# Side-chain requirements of a minibinder against a Comamonas thioesterase

An arginine in a loop of the target, a thioesterase from *Comamonas*, marked one end of the binding site, which extended across a helix to a set of strands. Every statement about binding here rests on a computed assessment of the interface, and neither structures nor outcomes were measured.

Target sequence: MARIQFADFDDAVFATRLVCPAPLHPGAHTDNVQLLQLASQARMQFFAQWRWRESDVAGVRVFVGDQAVQYRAEAFPHQAVEVQMAVRDIAAKGFDLVWRLVDADSGTLLTLGKIGVVCVDPHSKRPCDLPEALRQRLQQLQPLLAEA

Starting binder, 94 residues: SEIERLIAELERLMNDPNATAEEMQAVAEELTEAVAEEFKENPDGDSEEVFELVMMSFQQLQQLLAADTLDEETARQIAEALNDAVEKYMELQQ

Co-folded model of the target and the binder:
Amino acid sequence: MARIQFADFDDAVFATRLVCPAPLHPGAHTDNVQLLQLASQARMQFFAQWRWRESDVAGVRVFVGDQAVQYRAEAFPHQAVEVQMAVRDIAAKGFDLVWRLVDADSGTLLTLGKIGVVCVDPHSKRPCDLPEALRQRLQQLQPLLAEA
Amino acid sequence: SEIERLIAELERLMNDPNATAEEMQAVAEELTEAVAEEFKENPDGDSEEVFELVMMSFQQLQQLLAADTLDEETARQIAEALNDAVEKYMELQQ
């Protein structure tokens, strides 16, 4: 049985501060599915920084083609967290967003994830090439943490 | 418009070092309600995703305040994200 394995990263190009949701049941820690919802919100904000919607990124739609997640530590209701993202593997019809969920105060790594983004023509409903505008934005991103 | 006024008010609170998270939440609530009412009366597929981001950002602020924790920085960042989403919503309505 193959395990999901991928490395952490330190070259985030986007970050957003969020709050872990209320528990599904009294006394519960934050559920794994709820953490994926935080990553989904961060992904919407990632495209919104260029005034794009996932349904219309320079004329194409984007979808999640695959996702992998590795849970490293528990998260708790109402915990302030940060979702940090980096771009990987820009290809003809898609790219990867790697993400990390960290405690907003301590920086403790809670979750690692990878989202495979696929561009889709909204009329034909088939995979299509990345719009040039999207490709250029992805290639121009700079890490948020700059060395002094 | 009322939405534009509320955008400006929330921005003022975000930049006021004396503003409380409760004050920002109260204005964010009025703003979110105004946007929700406008969307309900004039549903539009192009603006629906951005409206969802407005609602998610407001829910984030509500969750922060329900926790009995005073985290001013997180509240300001969530309010900023909410305000930015509302501005994008208004642009799509034009």

That arginine, Arg53, met the binder's third helix, which ran past target Met44 to Val19, with the fourth helix alongside. Each variant was built on and compared with the working design, the best obtained so far.

## The third helix and its neighbour

The mutation S57N replaced a third-helix serine that only grazed target Gln41. According to the model, it likely diminished binding. No reliable pose emerged, and so faint an original contact did not explain the loss.

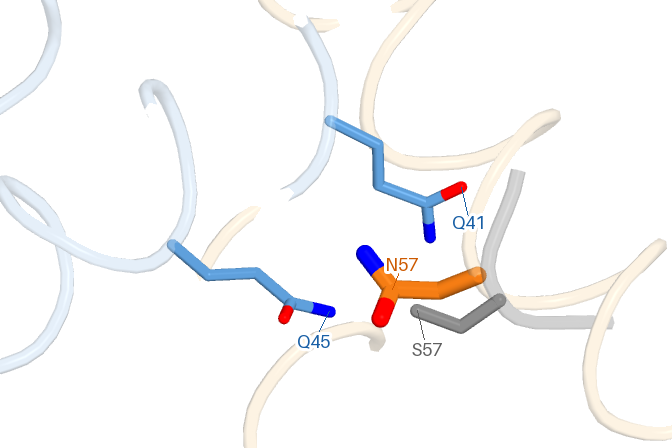
S57N near target Gln41 and Gln45, with the old side chain gray, the new one orange and target residues blue. The close-ups each come from a single predicted structure, whose polar contacts are dashed; the text follows the consensus of the predictions, so the two can differ.

E49Q+M56H+Q63L altered the same helix. Binder Glu49 had hydrogen-bonded to target Glu54 and Ser55, Met56 had rested on target Gln41 and Met44, and Gln63 on target Val19 and Pro21. Following these mutations, the binder was predicted to bind more weakly. Its placement was uncertain, and no single mutation could be blamed.

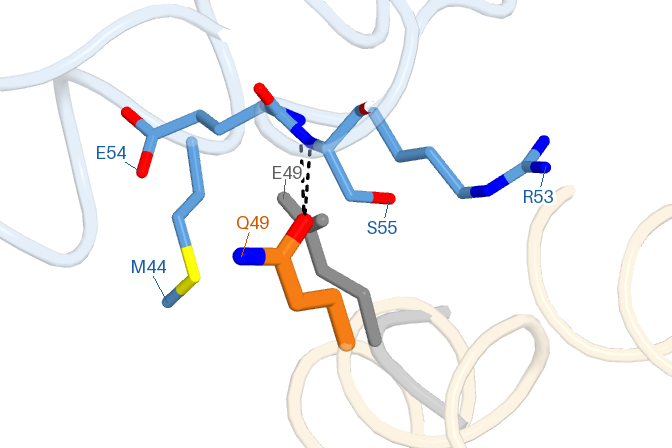
E49Q beside target Met44, Arg53, Glu54 and Ser55.

Q63H+E73P+K88R changed Gln63 together with two fourth-helix residues: Glu73, which brushed target Arg17, and Lys88, which hydrogen-bonded to the backbone of target Ala48. The variant's computed affinity appeared higher, and it became the working design. His63 still lay against target Val19 and Pro21, while Arg88 leaned on target Ala48 and Arg51 and hydrogen-bonded to the Trp52 backbone. This broader contact may have helped, although its contribution was not isolated.

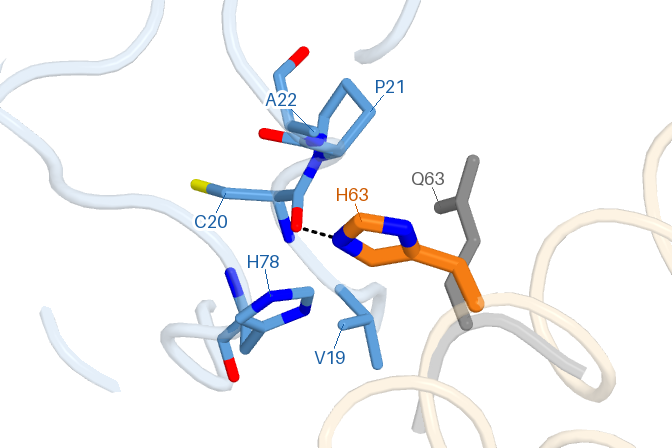
Q63H among target Val19, Cys20, Pro21 and His78.

## The Arg53 loop and the Met44 surface

D46M+Q60N+L64A spanned the third helix. Asp46 had formed a salt bridge with target Arg53, Gln60 had hydrogen-bonded to the backbone of target Val19, and Leu64 had touched that valine. The model indicated that binding was likely much diminished. Without a dependable pose, the loss of anchors at both ends remained an inference.

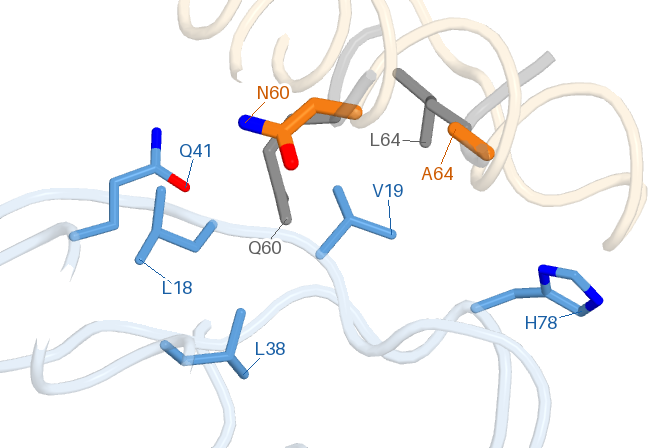
Q60N and L64A, overlaid on the earlier pose, near target Leu18, Val19 and His78.

D46L alone exchanged the aspartate paired with target Arg53 for a hydrocarbon side chain of similar size. After this mutation, the binder was expected to bind far more weakly. It could not be placed reliably, which suggested that the arginine needed a charged partner more than a nonpolar surface.

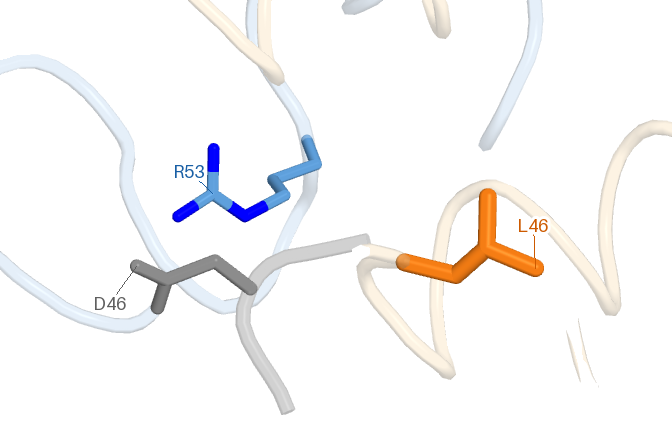
D46L, overlaid on the earlier pose, beside target Arg53.

E49L replaced the glutamate that hydrogen-bonded to the backbone of target Glu54 and Ser55, close to the like charge of Glu54. Predicted affinity seemed far below that of the working design, and the pose was unresolved. Leucine's side chain cannot accept hydrogen bonds, and their loss probably outweighed any relief from repulsion.

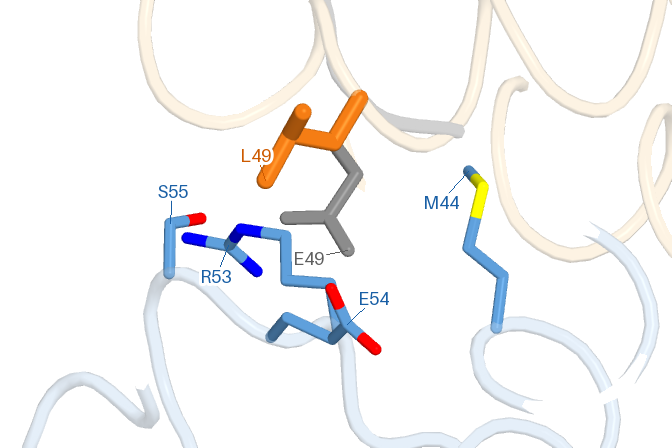
E49L, overlaid on the earlier pose, near target Arg53, Glu54 and Ser55.

E49R+S57A+H63F reversed that glutamate's charge, trimmed the serine near target Gln41 and replaced the histidine on target Val19 and Pro21. By the model's account, the combination likely weakened binding greatly, leaving no trustworthy pose. Every variant lacking binder Glu49 fared worse, consistent with a need for its carboxylate, though the accompanying mutations may have contributed.

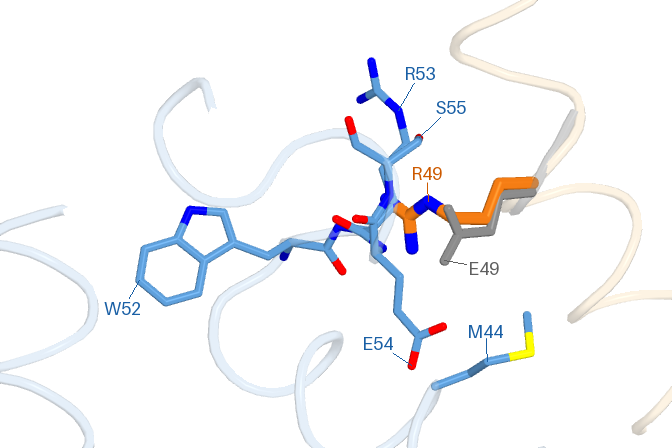
E49R, overlaid on the earlier pose, beside target Trp52, Arg53, Glu54 and Ser55.

L53S put a small polar residue in place of the third-helix leucine lying on target Met44 and Gln45. With this mutation, the binder bound far more weakly in the prediction. No settled arrangement was found; serine presumably could not cover the methionine's nonpolar surface.

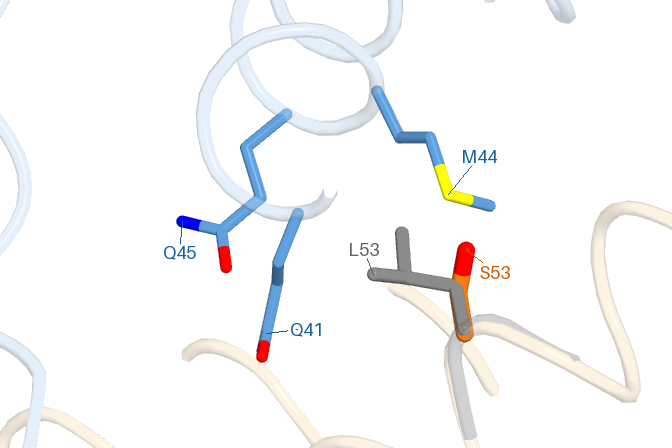
L53S, overlaid on the earlier pose, facing target Gln41, Met44 and Gln45.

## The strand carrying Arg17 and Val19

P73E restored the original glutamate where proline had made no lasting target contact. Modelled affinity appeared higher, and the variant became the working design, retaining Q63H+K88R. Glu73 only skimmed target Arg17, and binder Asp71 again approached the like charge of target Asp105. These contacts explained little, but glutamate may have suited the helix better than proline, which lacks a backbone amide hydrogen.

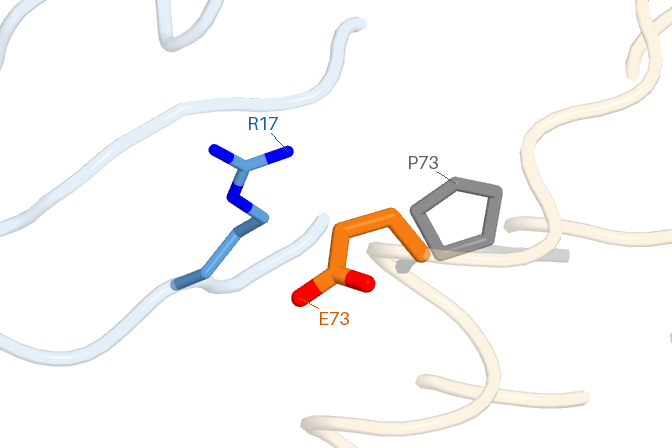
P73E near target Arg17.

Q60M+A67S+E91D changed the glutamine bonded to target Val19, a loop alanine resting on target His78, and a fourth-helix glutamate paired with target Arg51. Judging from the model, these mutations likely reduced binding sharply. The pose was indeterminate, and methionine's inability to reproduce the glutamine's hydrogen bond was only one possible cause.

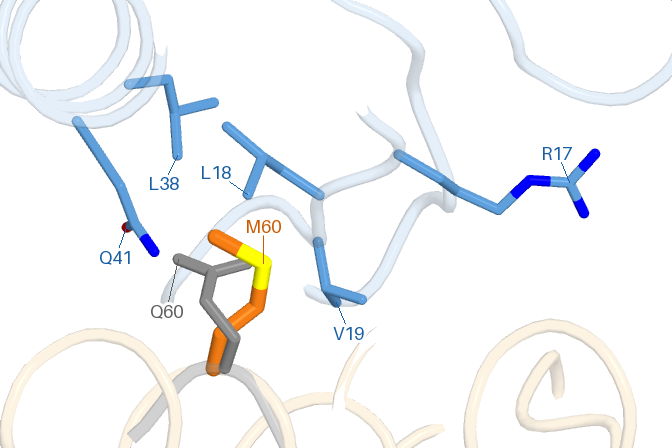
Q60M, overlaid on the earlier pose, near target Arg17, Leu18 and Val19.

M56S+L64Y+I78Y shortened the methionine on target Gln41 and Met44, and enlarged both the leucine on target Val19 and a fourth-helix isoleucine that scarcely reached target Arg17 and Val19. Afterwards, the binder was predicted to bind much more weakly. No credible pose distinguished lost packing from crowding by the tyrosines.

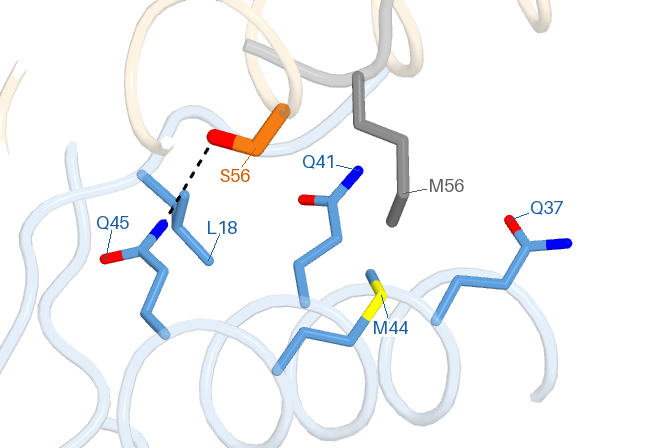
M56S near target Leu18, Gln41, Met44 and Gln45.

## The fourth helix opposite Arg51

R88W replaced an arginine that by then lay against target Arg51 and hydrogen-bonded to the Trp52 backbone. The variant's predicted affinity seemed far higher, and it was carried forward. Trp88 spread across target Ala48, Arg51, Trp52 and Arg53, and binder Asp84 gained a salt bridge with Arg51. Elsewhere, binder Glu49 was no longer near the charge of target Glu54, and binder Gln60 lost its packing on target Val19 but kept the hydrogen bond. The broad indole ring probably covered the loop well while removing a positive charge near its arginines.

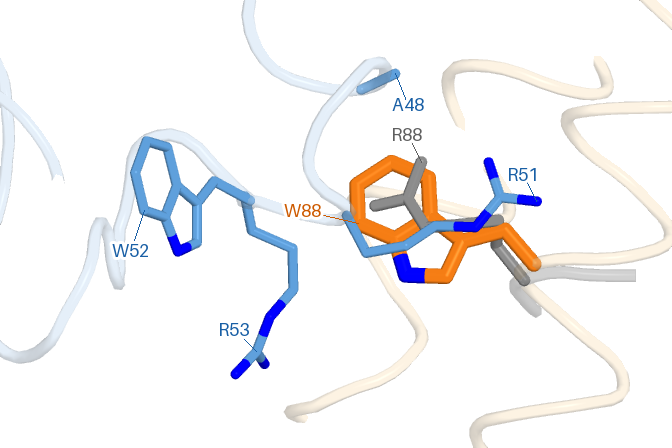
R88W beside target Ala48, Arg51, Trp52 and Arg53.

W88E exchanged that ring, which spanned target Ala48 and the loop, for a carboxylate. From the model's assessment, binding was likely much reduced. Glu88 touched only target Arg51, whose salt bridge with binder Asp84 gave way to one with Glu87. Binder Glu91 and Leu92 settled against target Arg51 and Arg53, respectively, but neither this nor complementary charge apparently made up for the ring.

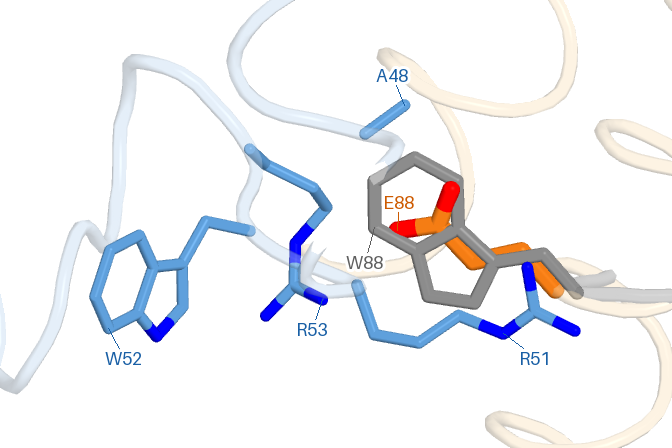
W88E facing target Ala48, Arg51, Trp52 and Arg53.

E91Q neutralized a glutamate that formed a salt bridge with target Arg51. Following this mutation, the binder was computed to bind about as strongly as before, and the working design kept Glu91. Gln91 hydrogen-bonded to the same arginine, suggesting that a polar contact sufficed.

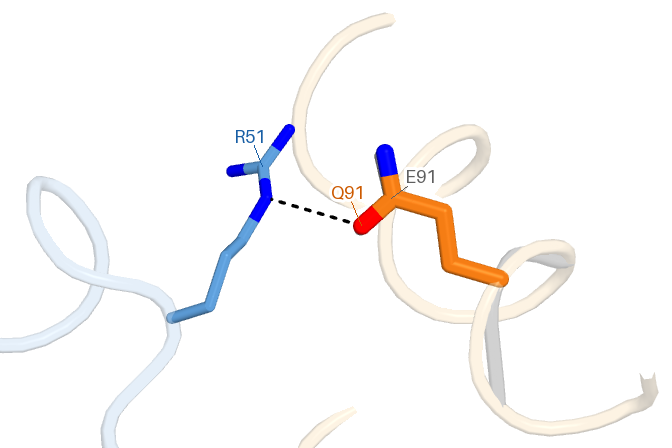
E91Q beside target Arg51.

## Polar contacts at Val19, Arg17 and Arg51

Q60L+T74D+D84K replaced the glutamine bonded to target Val19, a threonine hydrogen-bonded to target Arg17, and the aspartate paired with target Arg51. Computed affinity appeared far lower than the working design's, with no reliable placement. A lost backbone hydrogen bond and repulsion between lysine and arginine were plausible but inseparable causes.

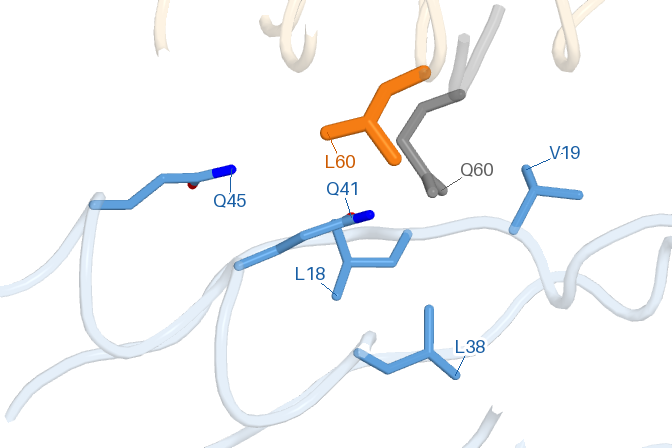
Q60L near target Leu18, Val19, Leu38 and Gln41.

D84W substituted tryptophan for the fourth-helix aspartate bridging to target Arg51. The model suggested that this likely diminished binding. Trp84 lay on target Gln49 and Arg51, hydrogen-bonded to the Ala48 backbone, and bonded to Arg51 through its own backbone. These contacts seemingly did not repay the loss of the salt bridge.

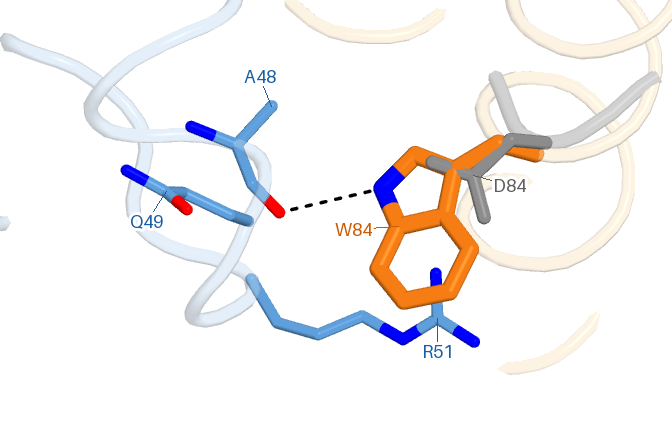
D84W among target Ala48, Gln49 and Arg51.

## The interface as a whole

The best design was the R88W variant, which differed from the start by Q63H+K88W. Its interface was modelled with confidence and its predicted binding was far stronger.

Final sequence: SEIERLIAELERLMNDPNATAEEMQAVAEELTEAVAEEFKENPDGDSEEVFELVMMSFQQLQHLLAADTLDEETARQIAEALNDAVEWYMELQQ

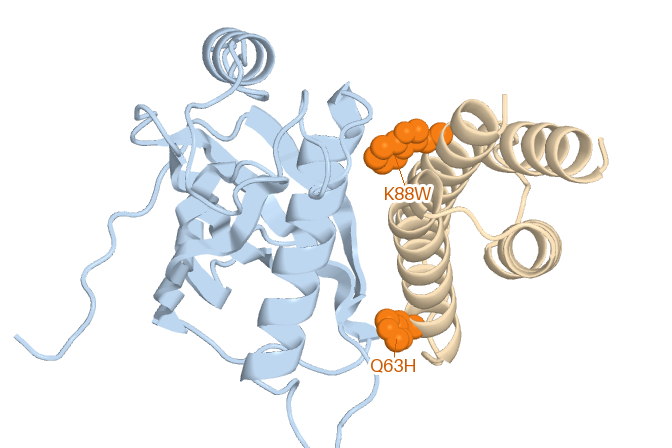
The final complex, with the target pale blue, the binder pale orange and side chains differing from the start as orange spheres.

The predictions favored a broad aromatic side chain, tryptophan, at binder position 88, covering target Ala48 and the Arg51 to Arg53 loop. They also favored carboxylates at binder positions 46, 49 and 84, facing target Arg53, the Glu54 and Ser55 backbone, and Arg51, respectively, along with hydrophobic Leu53 on target Met44. Binder position 57 preferred serine to asparagine, whereas position 91 accepted glutamate or glutamine. Support for binder Met56, Gln60, His63 and Leu64 came only from combined mutations and was less certain. The changes to avoid were removing the three carboxylates, making position 53 small and polar, trading the ring at 88 for a charge, and placing proline at 73.